Engineer: A histidine sits within the Cys-Pro-His-Cys motif of our target, a thioredoxin domain-containing protein from candidate-phyla bacteria. The binder facing it is an antibody Fv.

Target: MLLFFYGEECPHCHRMMPLLDRLEAEHSVKFQRLETWHNAENARKLKEYDPGGEKCGGVPFFFNINTQAFVCGEVAYEDLLPLIGDAEEADA

Starting Fv: VH: QVQLQQSDAELVKPGASVKISCKASGYTFKRNYMHWVKQKPEQGLEWIGYIYTADGETKYNEKFKGKATLTADKSSSTAYMQLNSLTSEDSAVYFCKMPSSTYWGQGTTLTVSS VL: DIVMTQSQKFMSTSLGNRVSVTCKASQNIGSYLAWFQQKPGQSPKTLIYSASTRASGVPDRFTGSGSGTDFTLTINNVQSEDLAEYFCQQYYTDSYTFGGGTKLEIK

Predicted complex (target, then binder):
């Protein structure tokens, strides 16, 4: 399962959204997108997968539950590819 | 919840510089945005810029380039705004704000007087 | 830059009434709009984000509506503590802008 944690007012997150849309389309994967700045349940989930902020400390934060691979911050398209290396394909 | 504590009011002479601080909680300061906003009664609210605390990246309103310099110290969870070459037009209340917080900082009043 | 216009600078109403504050963007900003409340002598407080979503602790008599260019903050059943100035703000671009503000007075 692929997760994307973001903030509603986060510029770095917004710039990543088109890249994420492209990744989903080109590789037939789907991310669960979780707003964390105004959603307490999603903020708690962010802390669960990034305890103490040791992986990222905030948003944007990309996480693969199955492989534990992650990407922190604004990155190039190619830097997202390791997230989906062992991920299952999106439901076809 | 996040509490933003700003430094005390300042009275300064024209031409001087001032550095206003805004302290946040450590965990919310690791990878977040600190925005700064100027308020004058006639002009309402003006966005000055932000600093992204993870790497110090800044973005400025064009009006404030050269006037304002934003920095952050992760070890103290404190953001700073320095204002240079002060004139009476810089007299205002300045707020810090994190987008994840409902409440802004309490504001810092700057008075530039000869 | 995106200009945010609040055409009414002052509004006056009575307790219990409904009042609507408008905000117009100079271009389509989707739903990337926030509303703030600033009571006299206080710092601003976020009321609404994403055009229509209430911030935590905000009474449900405050509602936001609209998308694109035309946005409205509606206050139902106005209370005395609603005496404040209300600002809209766009966060569609990295060059944020605020509306000029609307002061609400209660007769």
């Amino acid at each position: 399962m692929l997760l994307f944690f973001y903030g509603e007012e986060c510029p770095h997150c917004h710039r990543m959204m088109p890249l994420l849309d492209r990744l989903e389309a080109e590789h037939s994967v789907k991310f669960q997108r979780l707003e964390t700045w105004h959603n307490a349940e999603n903020a708690r989930k962010l802390k669960e997968y990034d305890p103490g902020g040791e992986k990222c400390g905030g948003v944007p934060f990309f996480f693969n539950i199955n492989t534990q691979a992650f990407v922190c911050g604004e990155v190039a398209y190619e830097d997202l590819l390791p997230l989906i290396g062992d991920a299952e394909e999106a439901d076809a | 919840q996040v509490q933003l504590q700003q430094s005390d009011a300042e009275l300064v002479k024209p031409g001087a510089s001032v550095k206003i601080s805004c302290k946040a909680s450590g965990y919310t300061f690791k990878r977040n945005y600190m925005h700064w906003v100027k308020q004058k009664p006639e002009q309402g609210l003006e966005w000055i810029g932000y600093i992204y605390t993870a790497d110090g990246e800044t973005k400025y309103n064009e009006k404030f380039k050269g006037k304002a310099t934003l920095t952050a110290d992760k070890s103290s969870s404190t953001a700073y705004m320095q204002l240079n070459s002060l004139t009476s037009e810089d007299s205002a209340v300045y707020f810090c704000k994190m987008p994840s917080s409902t409440y802004w900082g309490q504001g810092t009043t700057l008075t530039v007087s000869s | 830059d995106i200009v945010m216009t609040q055409s009414q600078k002052f509004m006056s109403t009575s307790l219990g009434n409904r009042v609507s504050v408008t905000c117009k963007a100079s271009q389509n900003i989707g739903s990337y709009l926030a509303w703030f409340q600033q009571k006299p002598g206080q710092s601003p407080k976020t009321l609404i984000y994403s055009a229509s979503t209430r911030a935590s602790g905000v009474p449900d008599r405050f509602t936001g509506s609209g998308s694109g260019t035309d946005f409205t903050l509606t206050i139902n059943n106005v209370q005395s503590e609603d005496l404040a100035e209300y600002f809209c703000q766009q966060y569609y671009t990295d060059s944020y802008t605020f509306g000029g503000g609307t002061k609400l007075e209660i007769k």

Analyst: That is His12. Target residues take no prefix, while H: and L: mark the binder's heavy and light chains, each numbered sequentially. Every structure and binding effect here is a computed prediction, not a measurement. Each mutant is compared with the template, the best design so far.

Engineer: Is the H:R31G mutant worth pursuing for binding?

Analyst: No, it is predicted to bind far worse. H:Arg31, in CDR-H1, hydrogen-bonds to the backbone at Cys56 and Gly57 and lies against Cys56, Gly58, Val59 and Cys72. Glycine leaves no reliable bound arrangement to inspect, but the missing side chain probably serves as an anchor.

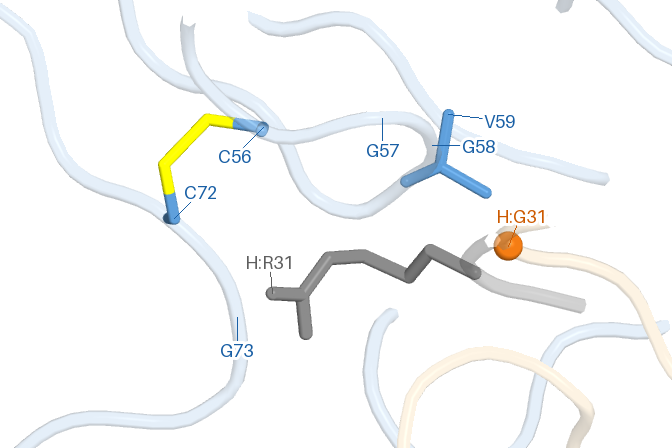
H:R31G beside Cys56, Gly58, Val59 and Cys72, with the old side chain gray, the new residue orange and the target blue. Throughout, dashed lines are the polar contacts of just the one model drawn; the text counts only contacts that most of the models share.

Engineer: Does L:T53K/L:Y92G weaken or strengthen binding?

Analyst: It strengthens predicted binding, and this mutant becomes the template. Neither position holds a steady target contact before or after. Elsewhere, H:Lys30 moves its hydrogen bond from the backbone of Gly52 to that of Gly53 and meets Cys56. The contacts don't explain the gain, and neither change can be credited alone.

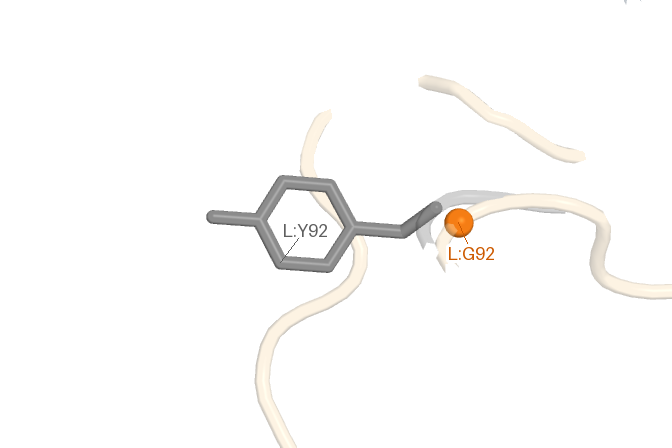
L:Y92G, with no target residue near enough to draw.

Engineer: Is binding gained or reduced with H:R31N?

Analyst: Reduced, in the prediction. Asparagine keeps the Cys56 backbone bond and the Gly58 contact, its main-chain bond shifts from Gly57 to Val59, and H:Asp55 gains a hydrogen bond to His12. However, packing against Cys56, Val59 and Cys72 disappears, suggesting that hydrogen bonds cannot replace arginine's reach.

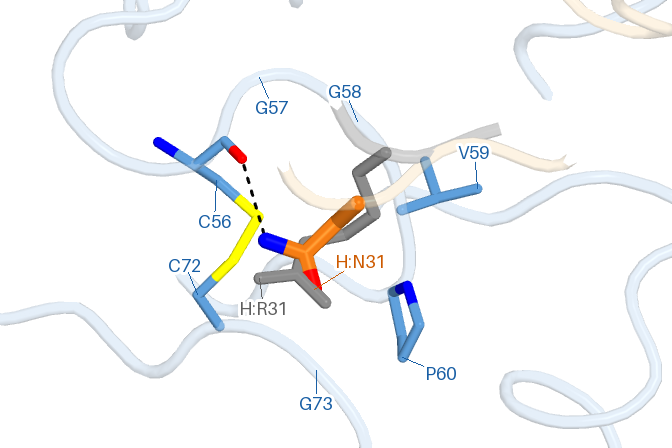
H:R31N beside Cys56, Gly58, Val59 and Cys72.

Engineer: What is the expected effect of H:R31M/H:Y33A?

Analyst: It is expected to diminish binding greatly. Methionine still meets Cys56, Gly58 and Cys72 but loses Val59 and the hydrogen bonds. H:Tyr33 rests against Cys10, Pro11, His12 and Trp37, bonding to both the backbone and side chain of His12, whereas alanine only grazes Pro11 and Trp37. H:Asn32 picks up Trp37, evidently too little to compensate. Either change could drive the drop.

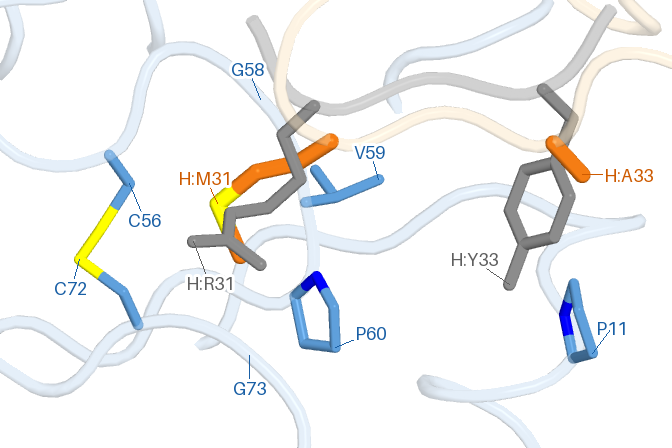
H:R31M/H:Y33A with Pro11, Cys56, Gly58 and Cys72.

Engineer: Does H:S100N make the binder less effective?

Analyst: No, it is modelled as equally effective, so the template stays. Serine and asparagine both lean on Trp37 from CDR-H3, and the amide finds no extra partner.

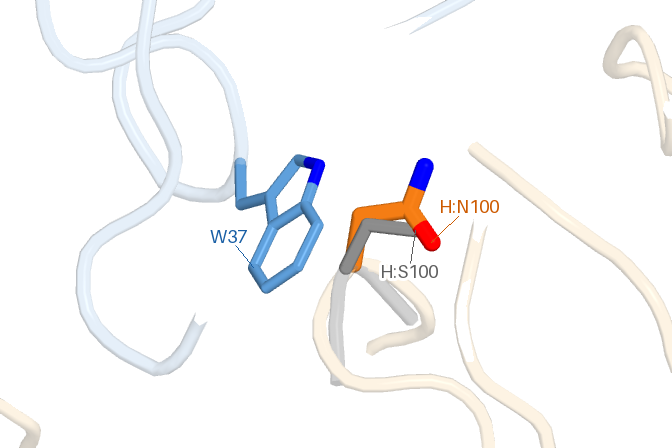
H:S100N next to Trp37.

Engineer: Is L:Y49A worth pursuing?

Analyst: Yes, it is predicted to bind better and is carried forward. The framework residue L:Tyr49 touches Glu8 and His38, while alanine keeps only His38. Removing a bulky ring may ease crowding around Glu8, whose carboxylate prefers water or polar partners.

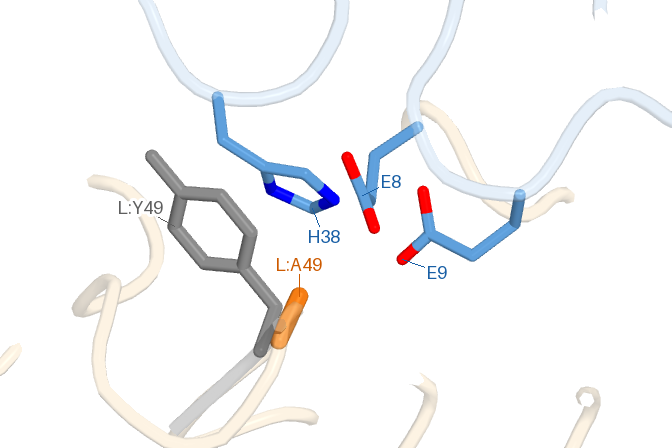
L:Y49A near Glu8, Glu9 and His38.

Engineer: Does L:S95A weaken or strengthen binding?

Analyst: Neither; computed binding is steady, and serine stays. This CDR-L3 position makes no lasting target contact with or without its hydroxyl.

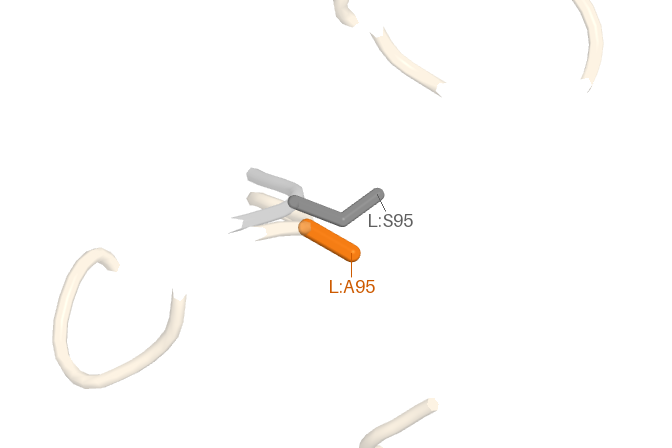
L:S95A, with no target residue within drawing range.

Engineer: Is binding gained or reduced with L:Y32K?

Analyst: Gained, as modelled, and the change joins the template. In CDR-L1, tyrosine lies against His14, whereas lysine lies against Glu8, and L:Ser50 stops packing there. A positive side chain plausibly suits the acidic Glu8 and Glu9 patch, although no salt bridge is predicted.

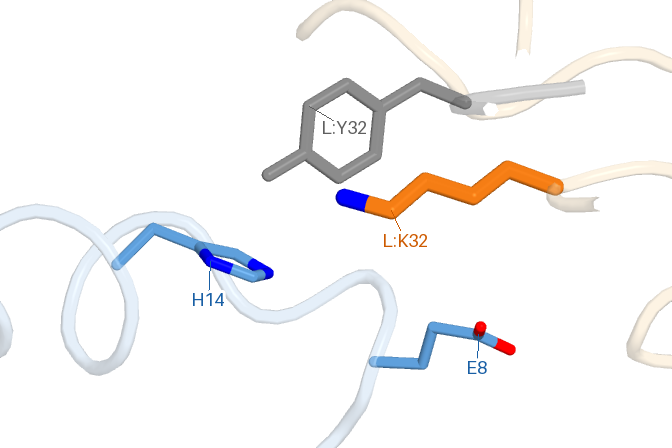
L:Y32K with Glu8 and His14.

Engineer: What effect should I expect from H:S100G?

Analyst: Essentially none on predicted binding, so it is not kept. Serine's contact with Trp37 gives way to glycine's faint brush with Trp37 and His38, implying that this side chain contributes little.

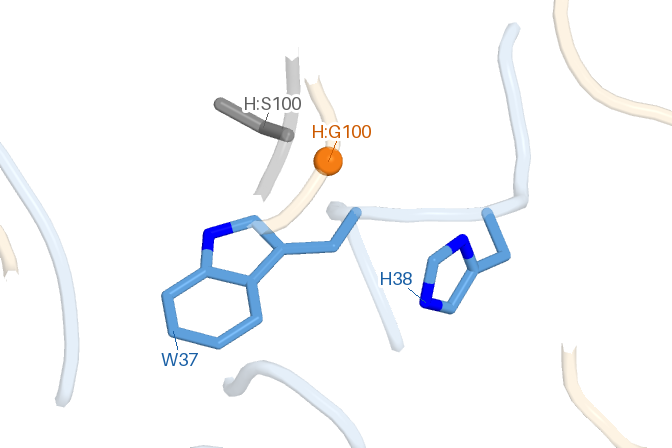
H:S100G beside Trp37 and His38.

Engineer: Does H:D55A render the binder less effective?

Analyst: Yes, it is predicted to be less effective. In the template, H:Asp55 of CDR-H2 hydrogen-bonds to His12, while alanine has no steady contact. H:Glu57 also stops packing against His12. In CDR-H1, H:Lys30 returns its bond to Gly52 and trades packing on Cys56 for Gly53, and H:Arg31 regains its main-chain bond to Gly57. The likeliest cost is the loss of a carboxylate partner for the histidine.

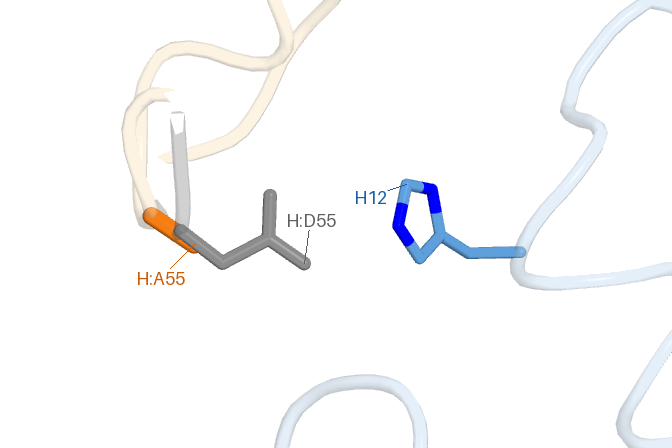
H:D55A next to His12.

Engineer: Is the H:R31H/L:A49W mutant worth pursuing?

Analyst: No, it is expected to bind worse. Histidine keeps most of arginine's contacts and adds main-chain bonds to Gly57 and Val59, but no longer packs against Val59. Tryptophan touches Glu8 and Glu35 as well as His38. Meanwhile H:Asn32 bonds to the Gly57 backbone and H:Pro99 loses Glu9. Shorter reach at H:31 and renewed bulk at L:49 both fit earlier mutants, but their effects cannot be separated.

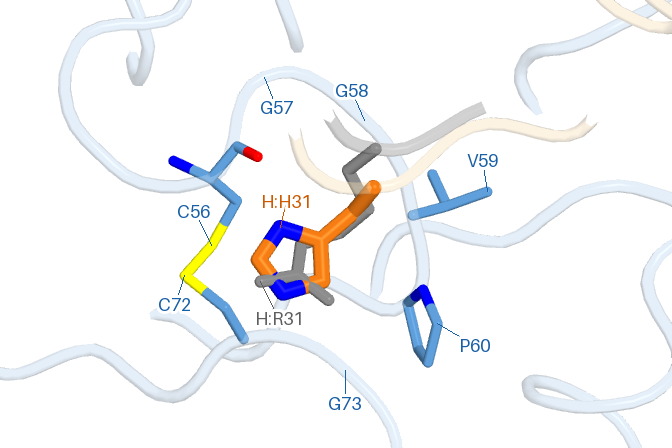
H:R31H beside Cys56, Gly57, Val59 and Cys72.

Engineer: Does H:Y52H weaken or strengthen binding?

Analyst: Neither; the prediction holds steady, and tyrosine remains. Both rings rest against His12. Tyrosine's hydrogen bond to the Val59 backbone is lost, as is the contact between H:Lys30 and Cys56, so both appear dispensable.

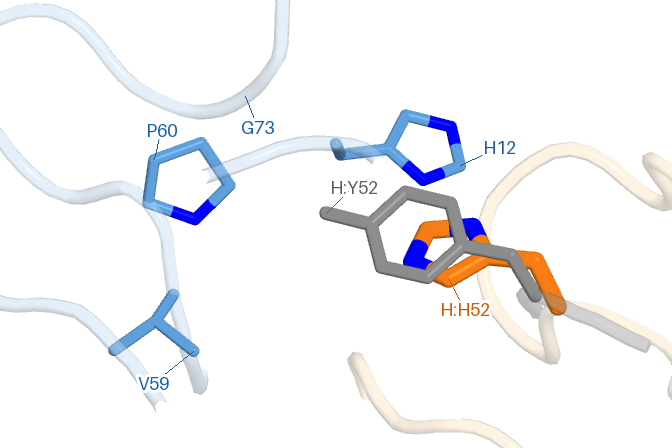
H:Y52H near His12 and Val59.

Engineer: Is binding gained or reduced with H:S100T?

Analyst: Neither; modelled binding is about the same, and the template stands. Threonine meets Trp37 as serine does, and H:Pro99 loses Glu9 at no evident cost.

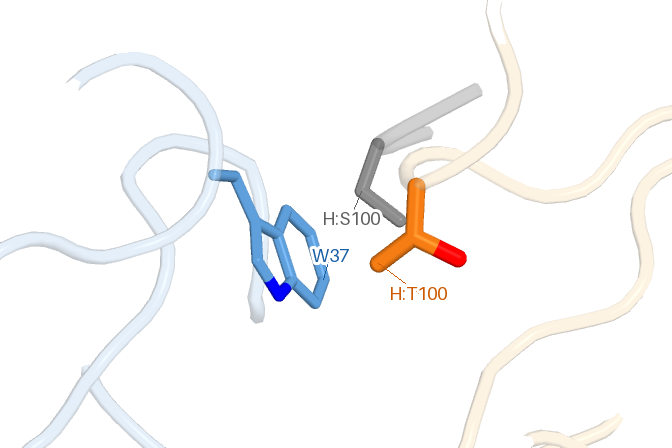
H:S100T next to Trp37.

Engineer: Briefly, what is the expected effect of L:Y91R?

Analyst: It is expected to diminish binding. L:Tyr91, in CDR-L3, hydrogen-bonds to Glu8 and lies against both Glu8 and Glu9. Arginine contacts Glu9 and forms a salt bridge with it, but lets go of Glu8. Opposite charge apparently cannot replace the tyrosine's fit across both glutamates.

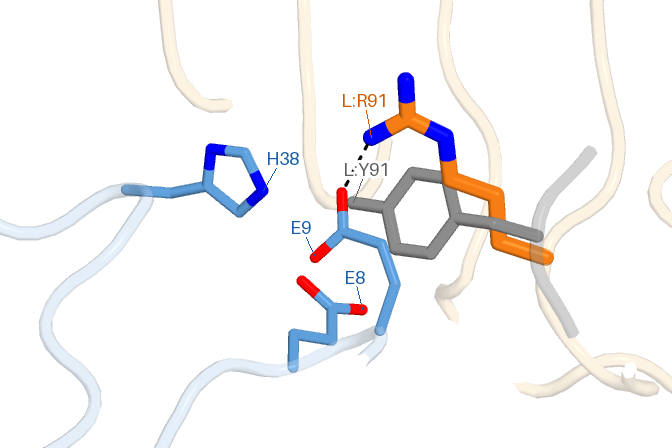
L:Y91R with Glu8, Glu9 and His38.

Engineer: Does H:Y50M make the binder less effective?

Analyst: Yes, less effective in the prediction. Both side chains touch Pro11 from CDR-H2. Elsewhere, H:Tyr27 gains Gly57, H:Arg31 gains Gly73 and a main-chain bond to Gly57, and H:Lys30 loses Cys56. These shifts offer no clear explanation, though a flat aromatic face may suit proline's ring better than flexible methionine does.

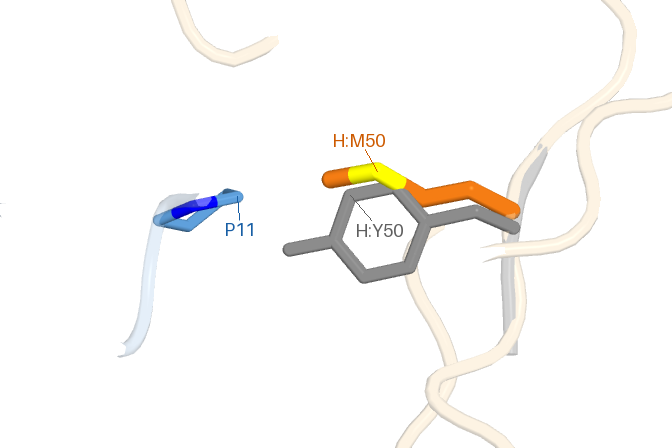
H:Y50M next to Pro11.

Engineer: Which design is best overall?

Analyst: The template carrying L:Y32K/L:Y49A/L:T53K/L:Y92G. It is predicted to bind far better than the start, with a confidently modelled interface.

Final Fv: VH: QVQLQQSDAELVKPGASVKISCKASGYTFKRNYMHWVKQKPEQGLEWIGYIYTADGETKYNEKFKGKATLTADKSSSTAYMQLNSLTSEDSAVYFCKMPSSTYWGQGTTLTVSS VL: DIVMTQSQKFMSTSLGNRVSVTCKASQNIGSKLAWFQQKPGQSPKTLIASASKRASGVPDRFTGSGSGTDFTLTINNVQSEDLAEYFCQQYGTDSYTFGGGTKLEIK

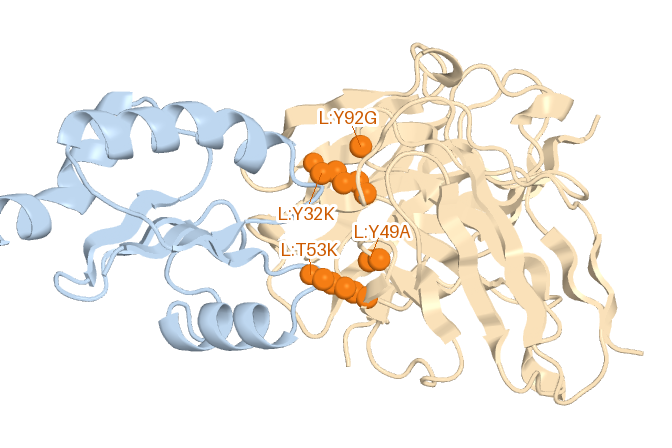
The final complex, with the target pale blue, the binder pale orange and side chains that differ from the start as orange spheres.

Engineer: What does this target want from a binder?

Analyst: On the heavy chain, the predictions favor long H:Arg31 across Cys56, Gly58, Val59 and Cys72, aromatic H:Tyr50 on Pro11, and acidic H:Asp55 at His12. H:Tyr33 looks central from its contacts, though it is never changed alone. H:52 accepts tyrosine or histidine, and H:100 tolerates several small or polar residues.

Around Glu8, they favor hydrogen-bonding L:Tyr91, lysine at L:32 and a small side chain at L:49. The L:T53K/L:Y92G pair is also favored, without steady target contact. They argue against shortening H:31, removing the H:50 ring or the H:55 carboxylate, restoring bulk at L:49, and trading the hold of L:Tyr91 on Glu8 for a salt bridge to Glu9.